# Designing a minibinder against Thioredoxin-T

The target is Thioredoxin-T from Drosophilinae flies, a member of the thioredoxin family of redox proteins. The binding site covers a short helix and the loops beside the Cys-Gly-Pro-Cys motif, with the acidic C-terminal tail at its edge.

Target sequence: MVYPVRNKDDLDQQLILAEDKLVVIDFYADWCGPCKIIAPKLDELAHEYSDRVVVLKVNVDENEDITVEYNVNSMPTFVFIKGGNVLELFVGCNSDKLAKLMEKHAGVYTDEAADVKAVHIDGECIVDLTAESSESDNDNNNVNEVSAHDENAVLEH

Starting binder, 92 residues: SVDREIEERMVLFRVWRQRAQYKAAEPDLMKNYGVFLELREKFRRLEEAIEELIKRADEEQRRRLEELLREVREMIRILSRIIERIEREARQ

Here is the predicted structure of the unmutated complex.
Amino acid sequence: MVYPVRNKDDLDQQLILAEDKLVVIDFYADWCGPCKIIAPKLDELAHEYSDRVVVLKVNVDENEDITVEYNVNSMPTFVFIKGGNVLELFVGCNSDKLAKLMEKHAGVYTDEAADVKAVHIDGECIVDLTAESSESDNDNNNVNEVSAHDENAVLEH
Amino acid sequence: SVDREIEERMVLFRVWRQRAQYKAAEPDLMKNYGVFLELREKFRRLEEAIEELIKRADEEQRRRLEELLREVREMIRILSRIIERIEREARQ
């Protein structure tokens, strides 16, 4: 079961209760389409790994302080934590990648994941307007142009 | 610290920008009128906070804040255009 975090104190308590289990935090928003796409798979994984993984979700609109603390700039972001340490971030909605990362970090085989800043970004599921768009049109950084109302707003989906 | 305040404001900016982007991509802009008003107000308050923070910033921090300020102002302009279009269409 994916546990909805109520506030920062609640998150801190859940992290303590998790002890040495893997904690996966899903940072999401109700307006985020890709967040909705991956949610059923996260539910399945939470059930499958219920003995070894604590799965939490944080609504960024209701928990701006937590979102700032974890430096979450895009949704969905999954933060993998064990023993209070961030192991990895995954940004995106690719179910296979999420499942592989969960298996990687949930096992007793702690790889020598010396790099806690590993970030995986799945561009397929994310409109990332902060990246220099190498797709077509307007190679300017179009994050400054939500531009929804030039007759043909150029929104990357 | 000033650095911490800069980072906090950058995160909030990016989250609010993403919300604006998703809402602007939805088929019915009129339905999201209230959201665009809310976001523009959030960006205006962020603009004010950055202007105050610049007064306490060293040269490197000021440069970062001025770049963020430009981005915030651009979002305000974009949202204002969306809001004006909705308001014009509502008068029809």
């Amino acid at each position: 079961m994916v546990y909805p975090v109520r506030n920062k104190d609640d998150l801190d308590q859940q992290l303590i209760l998790a002890e040495d289990k893997l904690v996966v935090i899903d940072f999401y928003a109700d307006w985020c389409g890709p967040c909705k796409i991956i949610a059923p798979k996260l539910d399945e994984l939470a059930h499958e790994y219920s003995d070894r993984v604590v799965v939490l979700k944080v609504n960024v609109d209701e928990n701006e302080d937590i979102t700032v603390e974890y430096n979450v700039n895009s949704m969905p972001t999954f933060v993998f934590i064990k023993g209070g340490n961030v192991l990895e971030l995954f940004v995106g909605c690719n179910s296979d990648k999420l499942a592989k990362l969960m298996e990687k970090h949930a096992g007793v085989y702690t790889d020598e994941a010396a790099d806690v800043k590993a970030v995986h970004i799945d561009g397929e599921c994310i409109v990332d307007l902060t990246a220099e768009s190498s797709e077509s049109d307007n190679d300017n950084n179009n994050v400054n142009e939500v531009s929804a109302h030039d007759e043909n707003a150029v929104l990357e989906h | 610290s000033v650095d911490r305040e800069i980072e906090e404001r950058m995160v909030l900016f990016r989250v609010w920008r993403q919300r604006a982007q998703y809402k602007a991509a939805e088929p019915d802009l009129m339905k999201n009128y209230g959201v665009f008003l809310e976001l523009r107000e959030k960006f205006r308050r962020l603009e004010e906070a950055i202007e105050e923070l610049i007064k306490r910033a060293d040269e490197e921090q000021r440069r970062r804040l001025e770049e963020l300020l430009r981005e915030v102002r651009e979002m305000i302009r974009i949202l204002s255009r969306i809001i004006e279009r909705i308001e014009r269409e509502a008068r029809q």

All structures and effects described here come from computation, and none has been measured in an experiment.

The binder initially lays its first helix across the site, running from the target's Val68, past Asn73 and Met75, to Trp31 and Pro34. Lys42, on the binder's second helix, forms a salt bridge with the target's Glu64. Each round makes one replacement in the best design so far and is judged against that design.

## The surface around the target's Val68

Round 1 tries V11Y, and predicted affinity falls sharply. The binder's Val11 sits against the target's Thr67, Val68 and Asn71, whereas the tyrosine variant has no reliably modelled binding mode. A compact side chain fits this spot, and a large aromatic ring probably cannot find room. Val11 stays.

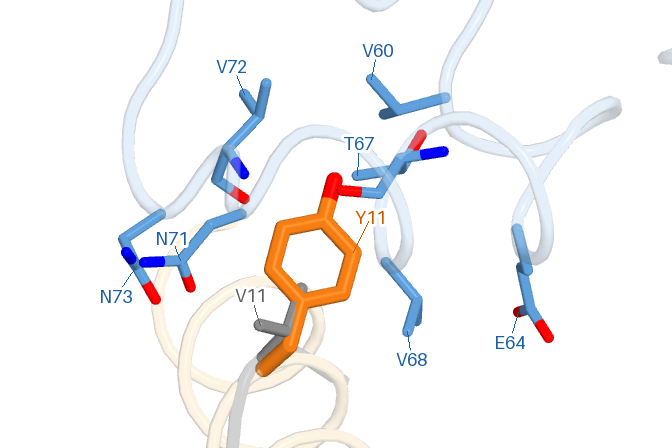
V11Y overlaid on the earlier pose near the target's Thr67, Val68 and Asn71, with the old side chain gray, the new one orange and target residues blue. Only one of the repeated predictions is pictured each time, with dashes for its possible hydrogen bonds; the description keeps to bonds found in a majority of the models.

In round 2, E7R is predicted to be advantageous. The binder's Glu7 makes no lasting contact, while arginine just reaches the target's Val68 and Asn71. The binder shifts, and its Gln21 leaves the target's Leu129. So light a touch explains little, but charge may matter: the target's Asp61, Glu64, Asp65 and Glu69 make this region acidic. E7R is carried forward.

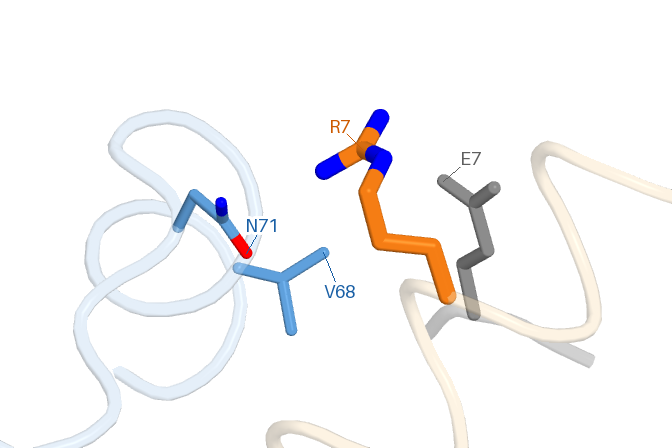
E7R with the target's Val68 and Asn71.

Round 3 brings E8K, which scores above the best design so far in predicted binding. Glutamate and lysine both rest against the target's Val68, but the binder settles differently. Its Arg7 gains a hydrogen bond to the Val68 backbone, Val15 packs against the target's Met75, and Gln18 hydrogen-bonds to the Met75 backbone. Meanwhile, the binder's Trp16 and Lys42 lose their hydrogen bond and salt bridge to Glu64. Lysine plausibly preserves the nonpolar contact while offering a more suitable charge. E8K joins E7R.

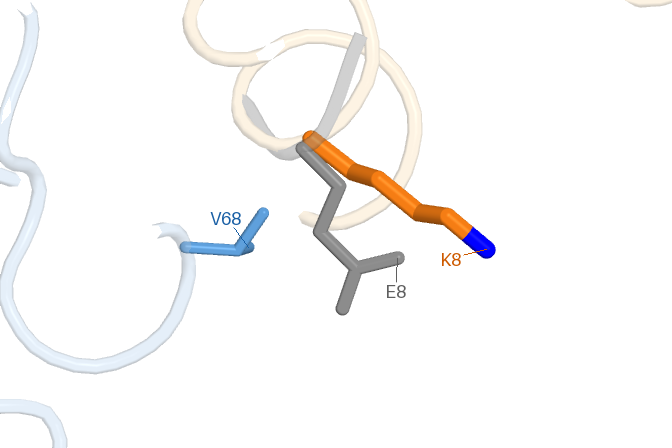
E8K beside the target's Val68, with the old binder overlaid on the new pose.

## The loop bearing the target's Asn73 and Met75

V15S, in round 4, is predicted to be severely damaging. The binder's Val15 makes a hydrophobic contact with the target's Met75, and with serine the complex can no longer be modelled with confidence. The smaller, polar side chain probably leaves nonpolar surface poorly covered and puts a hydroxyl where it has no good partner. Valine is retained.

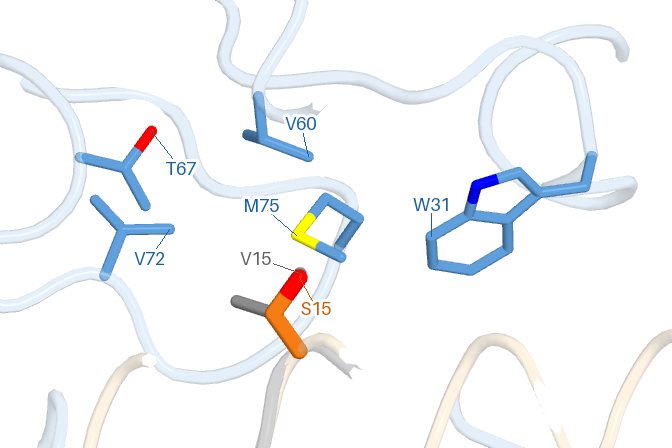
V15S overlaid on the earlier pose, with the target's Trp31, Val60, Thr67, Val72 and Met75.

With R14N in round 5, predicted affinity rises. Like the arginine before it, the binder's Asn14 lies against the target's Asn73 and hydrogen-bonds to it. The pose adjusts so that the binder's Trp16 and Lys42 recover their bonds to Glu64, although Arg7 gives up its bond to the Val68 backbone. A short amide may satisfy Asn73 while letting the helix seat more comfortably. The best design so far now carries E7R/E8K/R14N.

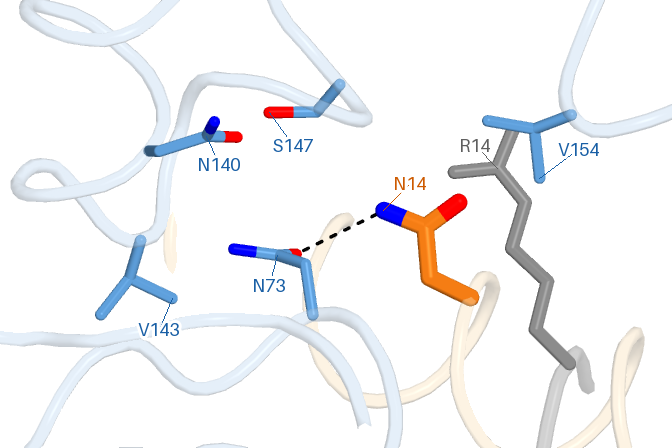
R14N with the target's Asn73 and the tail residues Asn140, Val143, Ser147 and Val154.

## The rim and the target's tail

Round 6 tests R17E, and predicted binding is essentially unchanged. The binder's Arg17 only grazes the target's Ala153, and glutamate similarly brushes His149. The pose moves and the binder's Trp16 loses its bond to Glu64, without a clear cost. That a charge reversal matters so little suggests a peripheral position. The replacement is not kept.

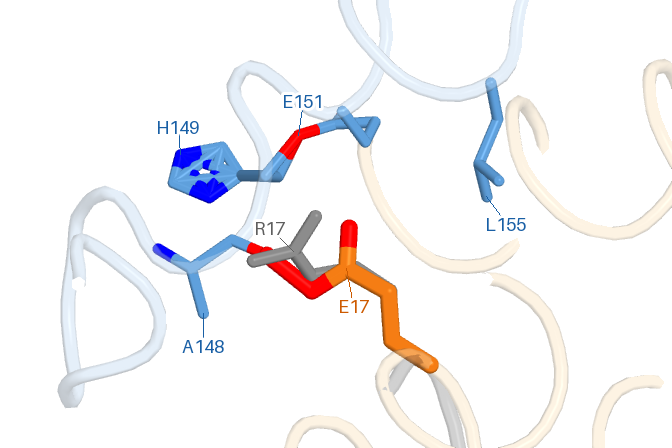
R17E near the target's Ala148, His149, Glu151 and Leu155, with the old binder overlaid on the new pose.

In round 7, F13P scores far below the best design so far in predicted binding. Neither residue at binder position 13 holds a contact with the target, so the accompanying shift in pose probably originates within the binder. Proline lacks a backbone amide hydrogen and tends to kink helices, and here it interrupts the helix that carries most of the interface. Phe13 remains.

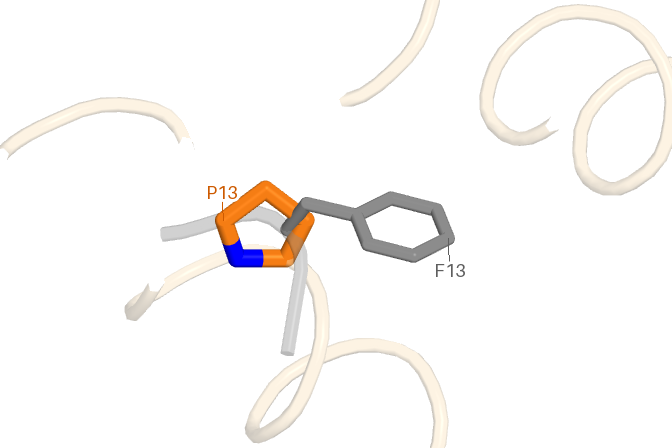
F13P with the old binder overlaid on the new pose and no target residue close enough to draw.

E71M, in round 8, is predicted to be tolerated, with no clear gain. The binder's Glu71, on its third helix, lightly touches the target's Glu151 and Asn152. Methionine makes no persistent contact, and the pose shifts. This brush with the tail appears to count for little, and the design keeps Glu71.

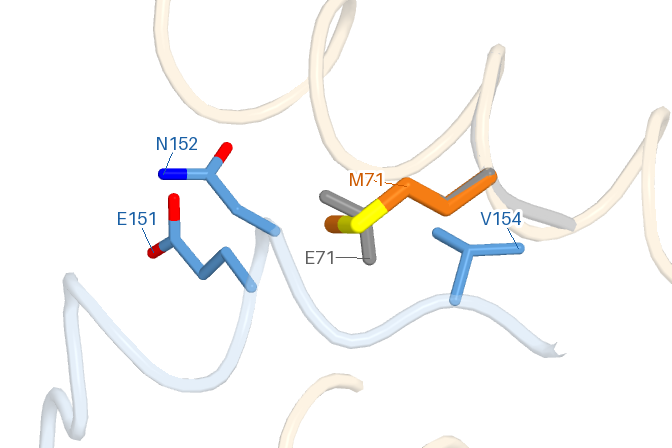
E71M near the target's Glu151, Asn152 and Val154, with the old binder overlaid on the new pose.

## The target's Asn73 and Trp31, and their surroundings

Round 9 introduces N14F, and predicted binding is reduced. Phenylalanine still lies against the target's Asn73 but cannot form the hydrogen bond that asparagine makes. The binder also moves, and its Trp16 loses the bond to Glu64. Since both arginine and asparagine bond to Asn73, this spot seems to want a polar partner as well as surface contact. Asn14 stays.

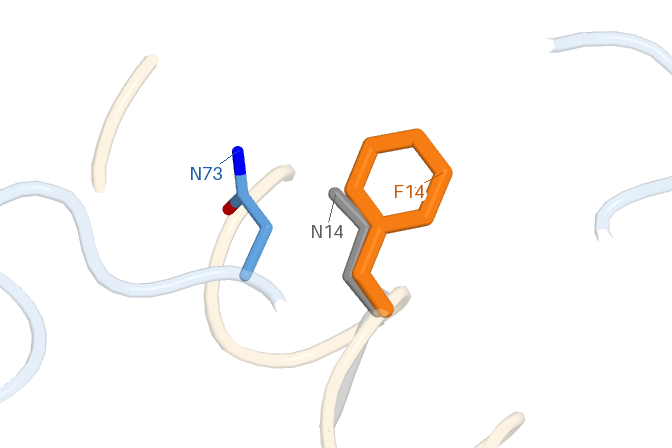
N14F beside the target's Asn73, with the old binder overlaid on the new pose.

R19L, in round 10, is expected to hurt binding badly. The binder's Arg19 lies against the target's Trp31, whereas the leucine variant yields no dependable pose. Arginine can lay its long chain and flat, charged tip along an indole ring, and the target's acidic Asp61 is nearby. Leucine supplies nonpolar surface but probably lacks the necessary reach or charge. It is discarded.

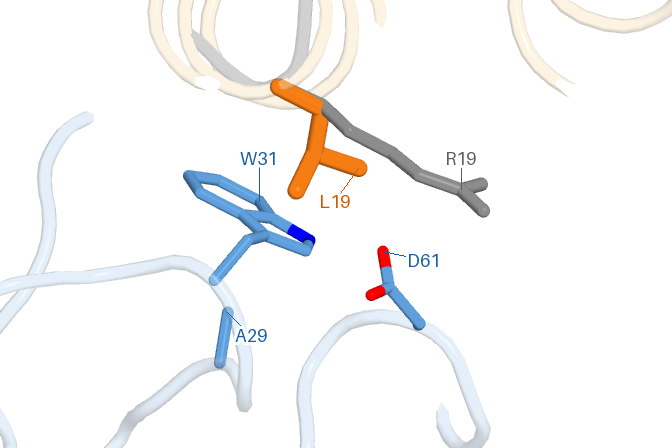
R19L overlaid on the earlier pose, with the target's Ala29, Trp31 and Asp61.

Predicted affinity falls steeply with Q21E in round 11. The binder's Gln21 has no stable contact, while glutamate packs against the target's Leu129. In the shifted pose, the binder's Trp16 and Lys42 both lose hold of Glu64. Those losses also accompany the gain in round 3, so they are unlikely to be the whole explanation. An added negative charge near the acidic tail may be unfavorable too. Gln21 is kept.

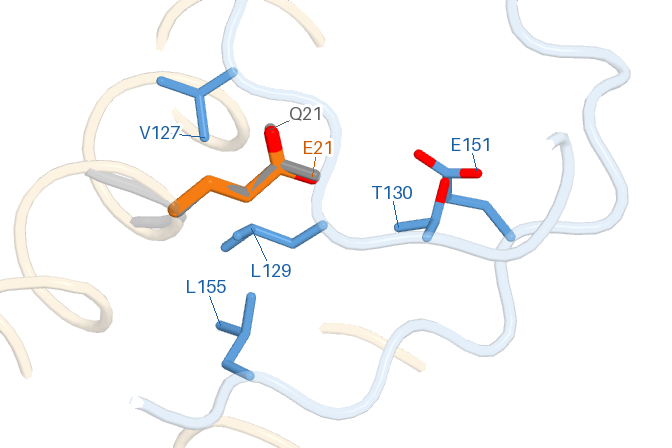
Q21E near the target's Val127, Leu129, Thr130, Glu151 and Leu155, with the old binder overlaid on the new pose.

Round 12 tries R19Y, which is predicted to be highly damaging. The contact between the binder's Arg19 and the target's Trp31 gives way to a complex with no trustworthy arrangement. Tyrosine could in principle stack on tryptophan, yet it fares like leucine. Both replacements remove a positive charge and a long, flexible chain, and either loss could be responsible. Arg19 remains.

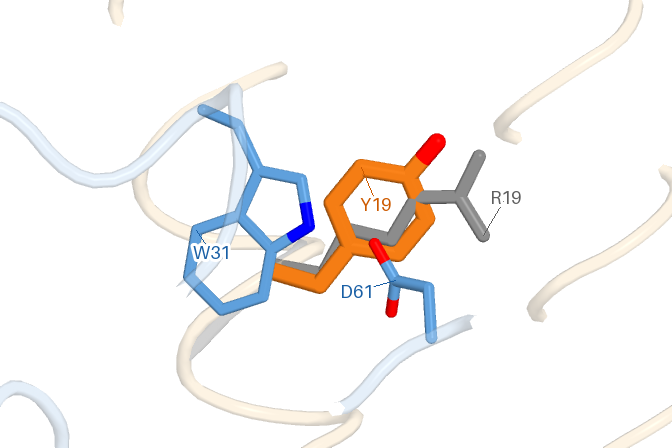
R19Y overlaid on the earlier pose, with the target's Trp31 and Asp61.

## The flank of the binder's first helix

In round 13, F13W lowers predicted affinity. Like phenylalanine, tryptophan at binder position 13 makes no sustained contact with the target, but the pose changes and the binder's Val15 comes away from the target's Met75. The larger ring may disturb how the helix sits within the binder. As with proline, the effect seems indirect, and Phe13 is retained.

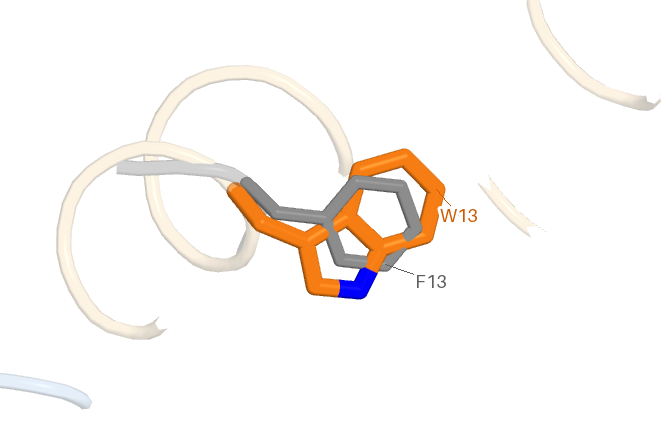
F13W with the old binder overlaid on the new pose and no target residue within drawing range.

R17V, in round 14, is expected neither to help nor to hurt. Valine trades arginine's faint contact with the target's Ala153 for packing against Ser147. As the binder shifts, its Arg7 regains the hydrogen bond to the Val68 backbone. These contacts bring no clear net benefit, so valine is not adopted.

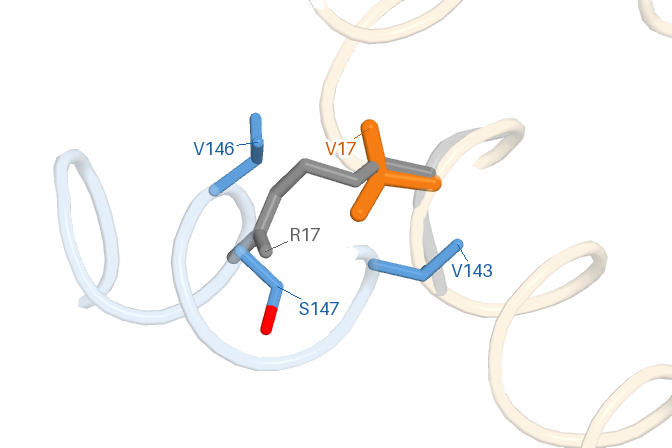
R17V near the target's Val143, Val146 and Ser147, with the old binder overlaid on the new pose.

Round 15 makes the replacement R17Q, and predicted affinity holds about level. The light touch on the target's Ala153 disappears, the pose moves, and glutamine finds no regular partner. The positive charge at binder position 17 again looks dispensable, and the design is left as it was.

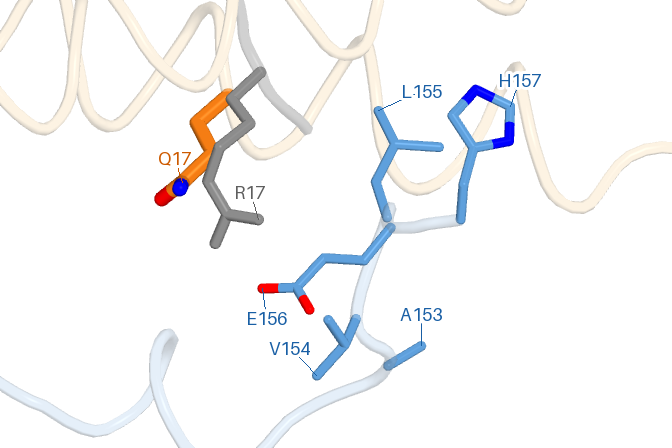
R17Q with the target's Ala153, Val154, Leu155, Glu156 and His157.

For R17F in round 16, predicted binding is about the same. Phenylalanine also loses the touch on the target's Ala153 and makes no lasting contact in the shifted pose. Acidic, branched, amide and aromatic side chains all behave much like arginine here, perhaps because the tail is too mobile to offer a defined pocket. Arg17 stays.

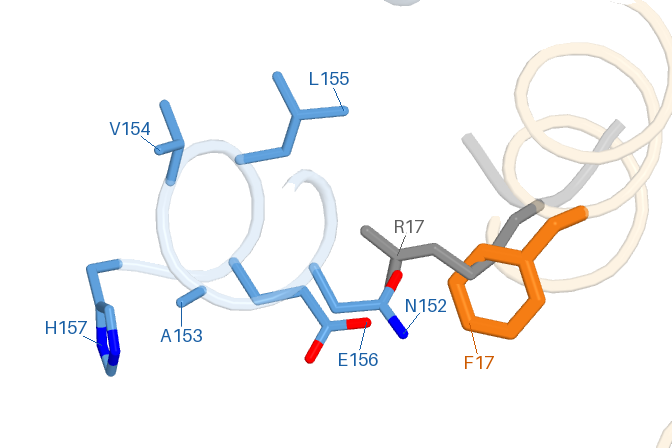
R17F with the target's tail from Asn152 to His157.

## What the target wants from a binder

The best design overall carries E7R/E8K/R14N. Its predicted binding is far better than that of the starting design, and its interface is modelled with confidence.

Final sequence: SVDREIRKRMVLFNVWRQRAQYKAAEPDLMKNYGVFLELREKFRRLEEAIEELIKRADEEQRRRLEELLREVREMIRILSRIIERIEREARQ

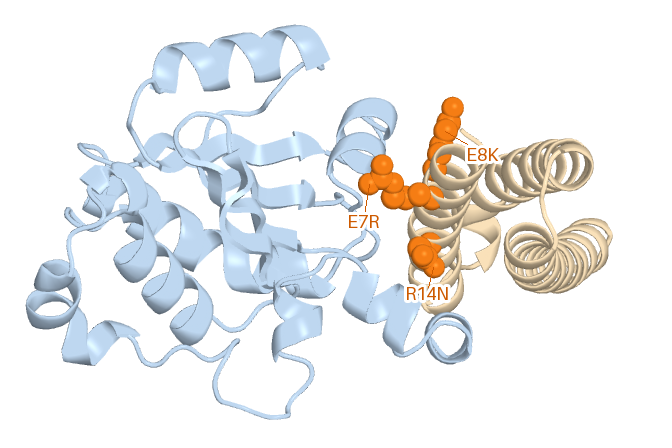
The whole final complex, with the target pale blue, the binder pale orange and side chains that differ from the start as orange spheres.

The predictions favor a single intact helix laid across the site, with compact hydrophobic side chains at its center: Val11 against the target's Thr67, Val68 and Asn71, and Val15 against Met75. They favor positive residues over glutamate at binder positions 7 and 8, a short hydrogen-bonding amide at 14 for the target's Asn73, and arginine at 19 against Trp31.

Other binder residues complete the modelled interface, although no round replaces them. Leu12 packs against the target's Glu64 and Val68, Gln18 touches Trp31 and bonds to the Met75 backbone, and Tyr22 covers Trp31 and Pro34. Trp16 and Lys42 engage Glu64, though the Trp16 bond can be lost without a clear penalty.

In the binder, the predictions argue against a bulky ring at 11, a small polar residue at 15, a nonpolar ring at 14, leucine or tyrosine at 19, and glutamate at 21. They also disfavor proline or tryptophan in place of Phe13, even though it lies outside the contact surface. Binder positions 17 and 71, which only skim the target's tail, accept the replacements tried but gain nothing clear from them.